Side-chain swaps in an antibody Fv against cytidine deaminase

The starting design is an antibody Fv set against a helix, strands and loops of its target, cytidine deaminase. Every structure and binding effect described here is a computational prediction, not a measurement.

Target: MDKRELMIVAEKAKEMAYAPYSNFKVGAALLAKDGVVFTGCNVENASYGATCCAERVAIFKAVSDGYKDFEAIAISGGKKFTYPCGICRQVLVEFNPDMRVIIGESNGELKEYKASELLPEFFGPKELK

Starting design: VH: QVQLVQSGAEVKKPGSSVKVSCKASGGNFKLRPISWVRQAPGQGLEWMGGIILLTDKPNYAQKFQGRVTITADESSAYMELSSLRSEDTAVYYCATFENIPERYGLDYWGQGTLVTVSS VL: DIQMTQSPSTLSASVGDRVTITCRASQNIIHHLAWYQQKPGKAPNLLIYKASILDTGVPSRFSGSGSGTEFTLTISSLQPDDLATYYCQQLRLPYTFGQGTKVEVK

Computed backbone of the complex, before any changes:
């Protein structure tokens, strides 16, 4: 129920995406521990390696605003389930391996994972000790 | 437009417990954090705690840790305060903020519930 | 918990006066501060969030400023409708309110 509501915010967020090269707009809605929501949309670059995914835009905005404890993220893409890329999976697990990752399809079906399920055996902060 | 409707006034004896309910109507309630704020007569506002319905995880002010329990179901939030004392006599409010990203001031308040603790 | 110290506790002013209320946080809260107005017998109303952003419908005579640990609410020209108690609230969990400032007419 509430994950559908977070998905609606993600769907609205993708409207602002800058995706002239792929024409593939992605939106993200990030839920902080206190219930504040941050949004992101993908920002493409002609140098594709400089592209920033919607998930990272949302997280970077949140961290820049002093939030680092995240409970859930909803990701809205195209007609098929849009899974976070490998870089974004690493960014998600950095902040919360147990983060709820909600992924939607245009027919309204939702899938939910833990961030750690999307990146098994992830490299985390304890690897740097 | 979100409306928050609270349960009615209560008179309680010292040592007992009270449970105040807060039901949302209109708008999208379930994403919103619900805060509980009290105000003793002639005194200021005191944040007691809150809950996010999505995660069902309460947060409490240190002063109330151990005496307050905040829970929620599909449409309502609840605040239970135990071991009541006369200084717990207050109006208890539920409050939330608009489901607009990056907005986090409490802009929707319930009507308040007077809890009177007396012998 | 973050302590919020609000001053003054009571303020007497005439209609038309510039009124200034301050809040000090015990640690850096960036801009995570809101201001509320409360009239007797009523629930509080949000005036300002993010330290400086007016809520919808709030008269432009209200303004907020500050960041970090020092914050100010200003009423540029006090009106009779502004006679109320004002509270700041920091919004880094767990949330806390200042003790309030009662604004009265001379």
């Amino acid at each position: 129920m509430d994950k559908r509501e977070l998905m609606i915010v993600a769907e609205k967020a993708k409207e602002m995406a800058y995706a002239p090269y792929s024409n593939f707009k992605v939106g993200a809605a990030l839920l902080a521990k206190d219930g504040v929501v941050f949004t992101g949309c993908n920002v493409e670059n002609a140098s594709y390696g400089a592209t920033c995914c919607a998930e990272r835009v949302a997280i970077f905005k949140a961290v820049s605003d002093g939030y680092k404890d995240f409970e859930a993220i909803a990701i809205s893409g195209g007609k098929k389930f849009t899974y976070p890329c490998g870089i974004c999976r690493q960014v998600l697990v950095e902040f919360n391996p147990d983060m709820r990752v909600i992924i939607g399809e245009s027919n309204g079906e939702l899938k939910e994972y833990k961030a750690s399920e999307l990146l098994p055996e992830f490299f985390g902060p304890k690897e740097l000790k | 437009q979100v409306q928050l409707v609270q349960s009615g006034a209560e008179v309680k004896k010292p040592g007992s417990s009270v449970k105040v309910s807060c039901k949302a109507s209109g708008g999208n309630f379930k994403l919103r954090p619900i805060s509980w704020v009290r105000q003793a007569p002639g005194q200021g506002l005191e944040w007691m705690g809150g809950i996010i319905l999505l995660t069902d995880k309460p947060n409490y002010a240190q002063k109330f840790q151990g005496r307050v329990t905040i829970t929620a179901d599909e449409s309502s939030a609840y605040m239970e305060l135990s071991s009541l004392r006369s200084e717990d006599t207050a109006v208890y409010y539920c409050a939330t903020f608009e489901n607009i990203p990056e907005r986090y001031g409490l802009d929707y308040w319930g009507q308040g519930t007077l809890v009177t603790v007396s012998s | 918990d973050i302590q919020m110290t609000q001053s003054p506790s009571t303020l007497s002013a005439s209609v038309g006066d510039r009124v200034t209320i301050t809040c000090r946080a015990s640690q850096n809260i960036i801009h995570h501060l809101a201001w509320y107005q409360q009239k007797p017998g009523k629930a509080p109303n949000l005036l300002i969030y993010k330290a400086s952003i007016l809520d919808t419908g709030v008269p432009s005579r209200f303004s907020g400023s500050g960041s970090g640990t020092e914050f100010t609410l200003t009423i540029s020209s006090l009106q009779p409708d502004d006679l109320a108690t004002y509270y700041c609230q920091q919004l880094r969990l767990p949330y806390t309110f200042g003790q309030g400032t009662k604004v009265e007419v001379k």

Numbering is sequential along each chain. Heavy CDR-H1 lies against the target's N-terminal helix, CDR-H2 reaches the target's D2 and K33–G35, and CDR-H3 runs along its V36–T39 strand. The light chain meets target D34 and the D65–Y67 stretch. Each variant is made from, and compared with, the best design so far, called the template.

1. Heavy I52 in CDR-H2 rests on target K33, D34 and G35, and light L93 in CDR-L3 on target K33 and D34. What do heavy I52->L and light L93->F together do to affinity? Prediction: They lower it sharply. The variant cannot be placed reliably on the target. This loop may be sensitive to side-chain shape, but either swap could be responsible.

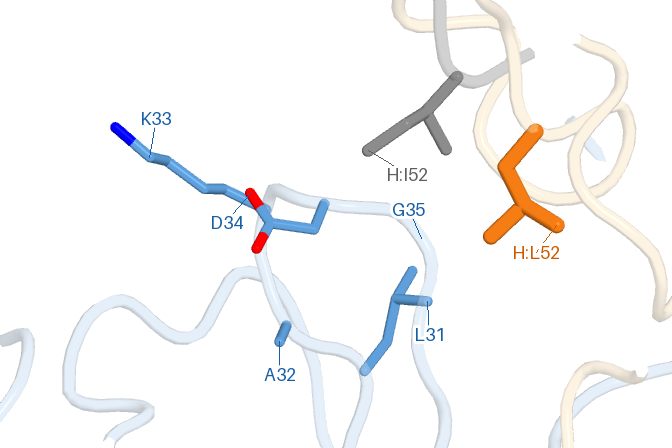
Heavy I52->L beside target K33, D34 and G35, with the old side chain gray, the new one orange and target residues blue. Only one of the repeated predictions is pictured each time, with dashes for its possible hydrogen bonds; some don't hold up in repeat predictions, and the text doesn't count them.

2. Heavy F97 in CDR-H3 lies against target G35 and V36, while light L91 in CDR-L3 grazes target D34 and Y67. Do heavy F97->D and light L91->R strengthen or weaken the complex? Prediction: They weaken it greatly. No dependable binding mode emerges. Both swaps replace hydrophobic groups with charges, which are probably costly to bury.

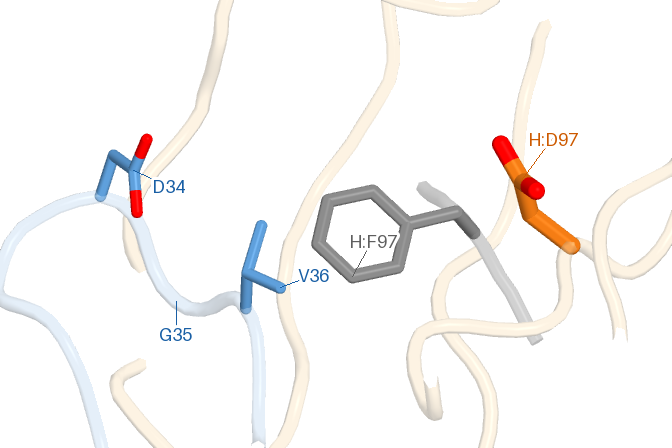
Heavy F97->D near target D34, G35 and V36.

3. Heavy E102 in CDR-H3 pairs its backbone with target V37, touches target F38 and forms a salt bridge with target K61. Light Y95 in CDR-L3 hydrogen-bonds to target D34. How would you describe the impact of heavy E102->D with light Y95->S on binding? Prediction: Strongly negative, most likely. The docking becomes uncertain. Both replacements are shorter, so either might fall short of its polar partner.

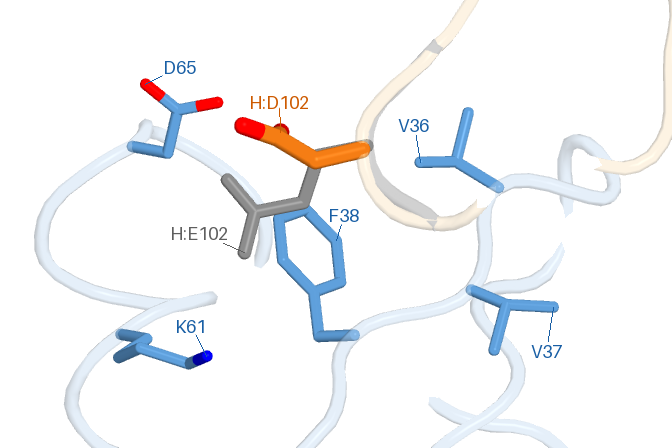
Heavy E102->D near target V37, F38 and K61.

4. Heavy N59 in CDR-H2 only brushes target K33. Does heavy N59->S make the Fv a weaker binder? Prediction: No, binding is about the same. The serine finds no lasting partner, and light H32 loses its packing on target D65 and its hydrogen bond to target Y67. The asparagine apparently contributes little, and the template stays.

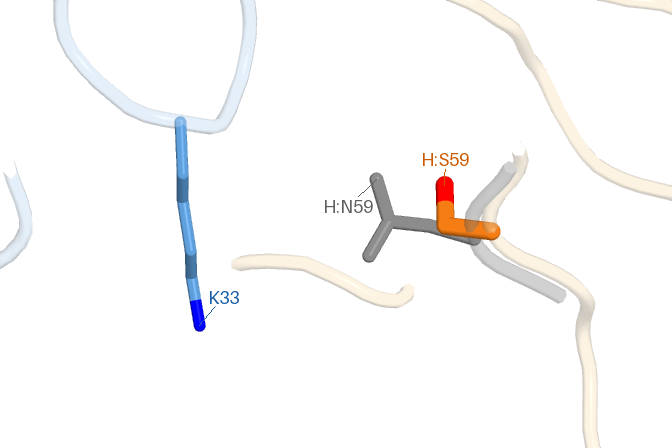
Heavy N59->S near target K33.

5. Heavy T55 in CDR-H2 sits against target E71. What does heavy T55->R do to affinity? Prediction: It lowers it. Although arginine could in principle pair with the glutamate, the variant has no well-defined position on the target. The long side chain may be hard to accommodate, and target K33 is a like charge nearby.

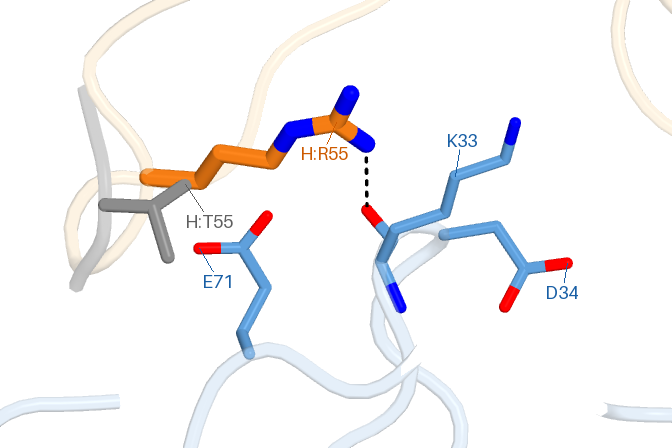
Heavy T55->R near target K33, D34 and E71.

6. Heavy L31 in CDR-H1 leans on target E5 and L6 in the helix. Does heavy L31->Y strengthen or weaken the complex? Prediction: It weakens it severely. No trustworthy arrangement is found. A rigid ring with a hydroxyl is probably too large for the space against the helix.

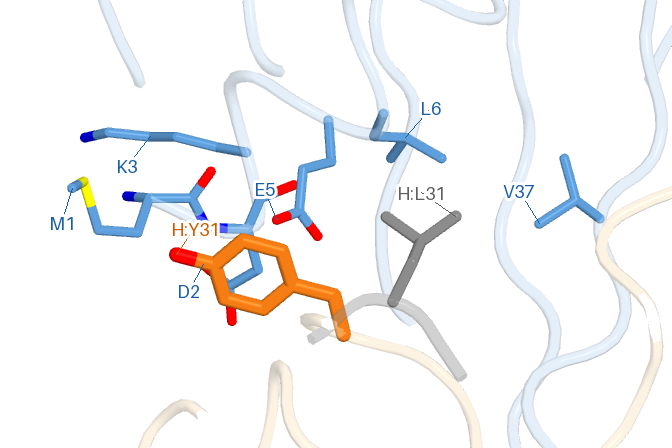
Heavy L31->Y, laid onto the template's pose, near target D2, E5, L6 and V37.

7. Light L93 covers target K33 and D34. How would you describe the impact of light L93->A on binding? Prediction: Negative, most likely. Alanine makes no steady contact. Light K50 gains a salt bridge to target D65, while light H32 loses its packing there and its hydrogen bond to target Y67. A methyl group seems too short to cover the loop as leucine does.

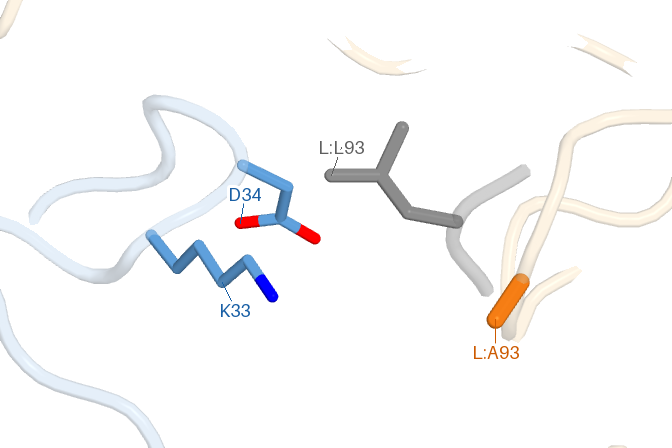
Light L93->A beside target K33 and D34.

8. Heavy N59 skims target K33. Light H32 in CDR-L1 touches target D65 and Y67, hydrogen-bonding to the backbone of the first and to the second. Do heavy N59->E and light H32->L make the Fv a weaker binder? Prediction: Yes, weaker. The glutamate forms a salt bridge with target K33, and light K50 forms one with target D65, but the leucine keeps only the packing on target Y67. Heavy E102 also comes close to the like charge of target D65, and heavy L31 leaves target L6. Losing the histidine's hydrogen bonds may outweigh the gains, though neither swap is tested alone.

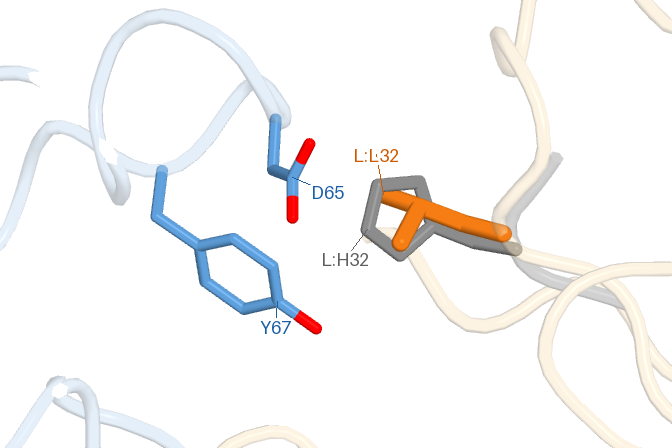
Light H32->L beside target D65 and Y67.

9. Heavy L31 contacts target E5 and L6, and light L91 lies at the fringe of target D34 and Y67. What do heavy L31->I and light L91->M do to affinity? Prediction: They leave it essentially unchanged. Isoleucine keeps both helix contacts, and methionine just reaches target D34. Hydrophobic side chains of similar size appear tolerated at both positions. The template stays.

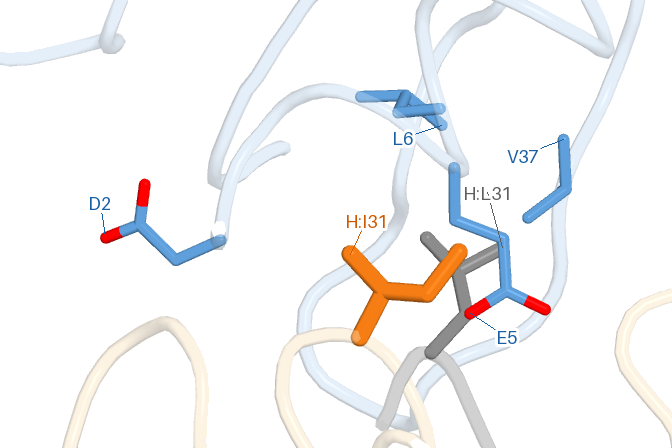
Heavy L31->I beside target E5 and L6.

10. Heavy P33 in CDR-H1 sits on target G35. Heavy L54 in CDR-H2 touches target D2, K3 and L31, and its backbone hydrogen-bonds to target D2 and R100. Do heavy P33->K and L54->Y strengthen or weaken the complex? Prediction: They weaken it drastically. The Fv has no credible placement. A buried lysine, a crowded tyrosine or both could be the cause.

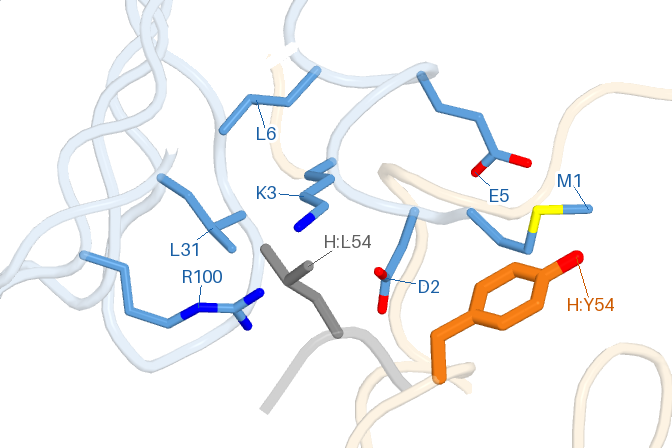
Heavy L54->Y, laid onto the template's pose, near target D2, K3, L31 and R100.

11. Heavy N99 and D107, both in CDR-H3, have no regular contact with the target. How would you describe the impact of heavy N99->T with D107->H on binding? Prediction: Positive, most likely. Neither new residue holds a contact, and light H32 loses its packing on target D65 and its hydrogen bond to target Y67. The contacts do not explain the gain, which might come from loop shape or the removed negative charge. This variant becomes the template.

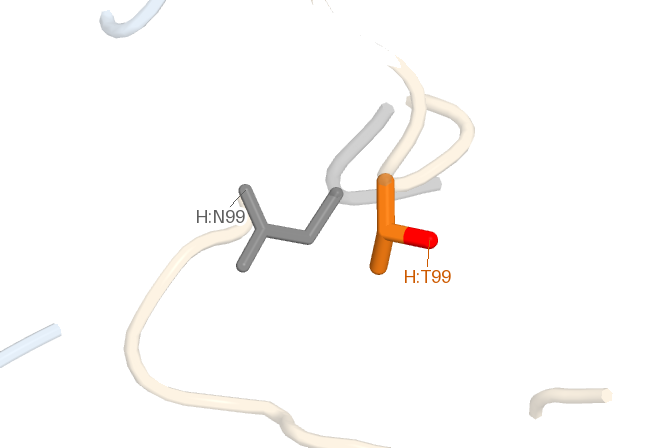
Heavy N99->T, with no target residue close enough to be drawn.

12. In this template, heavy P33 only grazes target D34 and G35. Does heavy P33->I make the Fv a weaker binder? Prediction: No, a much stronger one. Isoleucine settles on target G35, heavy L31 reaches target V9, and heavy T99 meets target V36. Heavy L54 gives up its packing on target D2 and L31 and its bond to target R100, but pairs backbone to backbone with target D2. Glycine has no side chain, so a branched hydrophobic group plausibly fills the space above it better than proline does. The swap is carried forward.

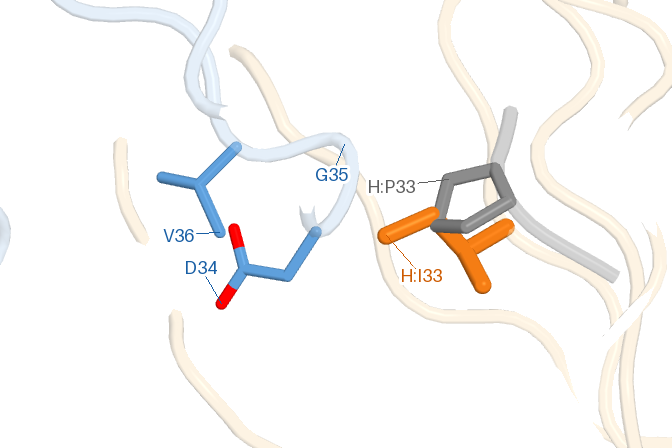
Heavy P33->I beside target D34, G35 and V36.

13. Heavy T55 now touches target M1. Light H32 hydrogen-bonds to the backbone of target D65 and rests on target Y67. What do heavy T55->W and light H32->Q do to affinity? Prediction: They lower it. Tryptophan spreads across target M1, K33 and E71, while glutamine touches and hydrogen-bonds to target Y67 but lacks the bond to target D65. That missing bond or the tryptophan's bulk could account for the decline.

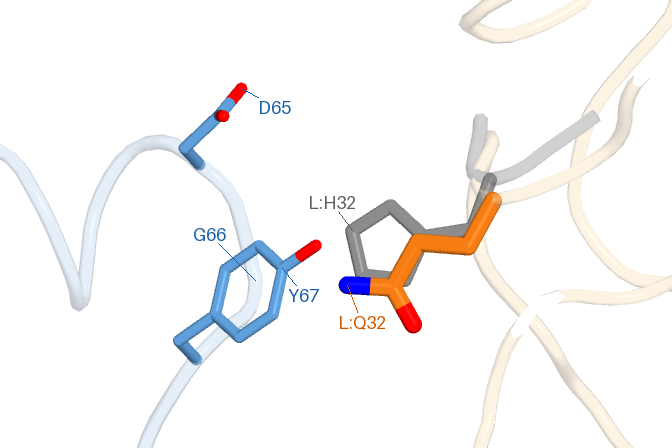
Light H32->Q beside target D65, G66 and Y67.

14. Heavy T55 meets target M1, and heavy Y104 in CDR-H3 lies against target V36, D65 and Y67, with a hydrogen bond to that aspartate. Do heavy T55->S and Y104->F strengthen or weaken the complex? Prediction: They do neither. Serine skims target M1, L31 and E71, phenylalanine keeps only target V36, and heavy L54 regains target L31. The tyrosine's hydrogen bond looks dispensable, unless the swaps offset each other. The template stays.

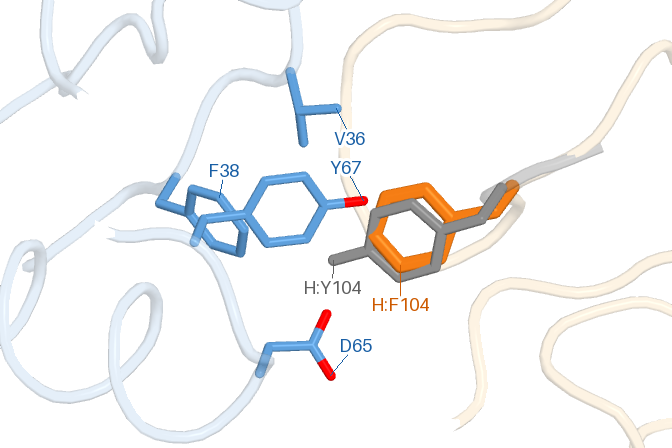
Heavy Y104->F near target V36, D65 and Y67.

15. The template still has heavy T55 against target M1. How would you describe the impact of heavy T55->S alone on binding? Prediction: Negligible, most likely. Serine again makes only glancing contacts. Along the target strand, heavy P101 gains contacts as heavy T99 and I100 lose some. Either small residue seems to fit, which suggests that heavy Y104->F is also close to neutral. The template is kept.

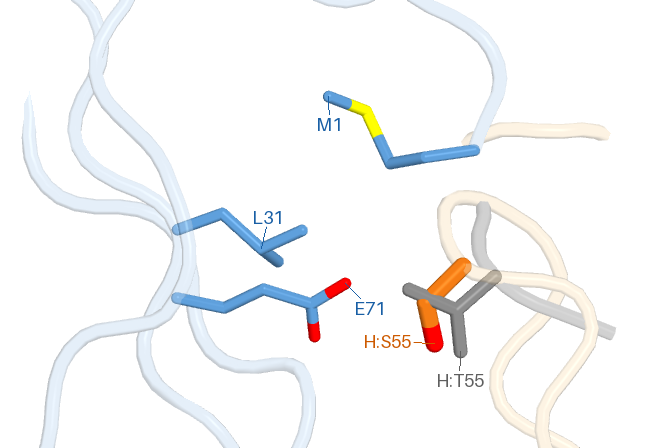
Heavy T55->S near target M1, L31 and E71.

16. Heavy R32 in CDR-H1 has no steady partner on the target, while heavy Y104 touches target V36, D65 and Y67 and hydrogen-bonds to the aspartate. Do heavy R32->L and Y104->L make the Fv a weaker binder? Prediction: No, a stronger one. Heavy L32 stays clear of the target, and heavy L104 only brushes target V36 and Y67. Heavy E102 gains a hydrogen bond to target Y67, though it nears the negative charge of target D65. The smaller residue at heavy 104 may make room for that bond, but the credit cannot be divided between the swaps. Both are kept.

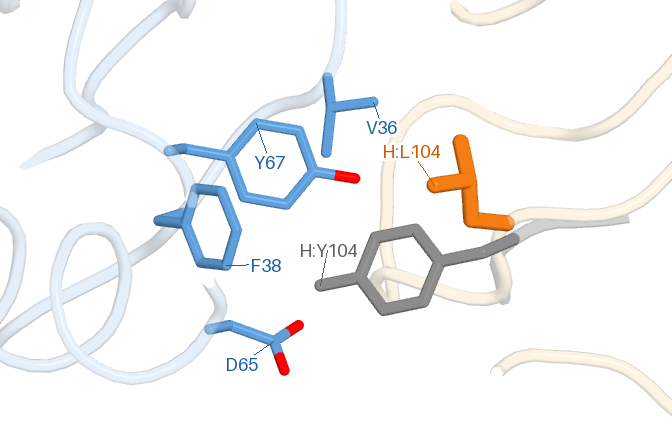
Heavy Y104->L near target V36, F38, D65 and Y67.

The best design overall is variant 16, which carries heavy R32->L, P33->I, N99->T, Y104->L and D107->H. Its interface is modelled with confidence, and it is predicted to bind far better than the starting design.

Final design: VH: QVQLVQSGAEVKKPGSSVKVSCKASGGNFKLLIISWVRQAPGQGLEWMGGIILLTDKPNYAQKFQGRVTITADESSAYMELSSLRSEDTAVYYCATFETIPERLGLHYWGQGTLVTVSS VL: DIQMTQSPSTLSASVGDRVTITCRASQNIIHHLAWYQQKPGKAPNLLIYKASILDTGVPSRFSGSGSGTEFTLTISSLQPDDLATYYCQQLRLPYTFGQGTKVEVK

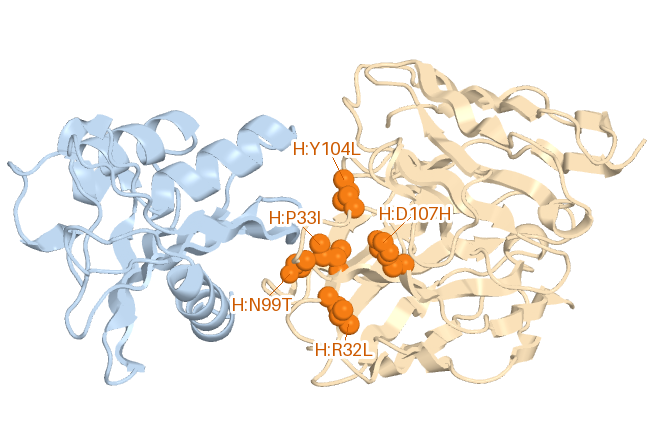
The whole final complex, with the target pale blue, the binder pale orange and side chains that differ from the start as orange spheres.

Against this target, the predictions favor hydrophobic cover over D34–V36 and the N-terminal helix. The clearest gain comes from isoleucine at heavy 33, over target G35. Around it, the best design retains heavy I52, heavy F97 and light L93, and heavy 31 takes leucine or isoleucine against the helix. Backbone hydrogen bonds join heavy L54 to target D2 and heavy T99 to target V37.

At target D65–Y67, the predictions favor polar partners. Light H31, K50 and R92 and heavy E102 supply them in the final model, along with light H32, whose replacements appear only in pairs predicted to bind less well. Heavy 55 suits a small threonine or serine, and heavy 104 does not appear to need a ring.

The single swaps to avoid are tyrosine at heavy 31, arginine at heavy 55 and alanine at light 93. Charges at heavy 33, heavy 97 or light 91, larger rings at heavy 54 or light 93, and shortening heavy E102 or light Y95 are also suspect, although the evidence comes only from paired swaps. An added salt bridge or wider contact does not by itself ensure better predicted binding.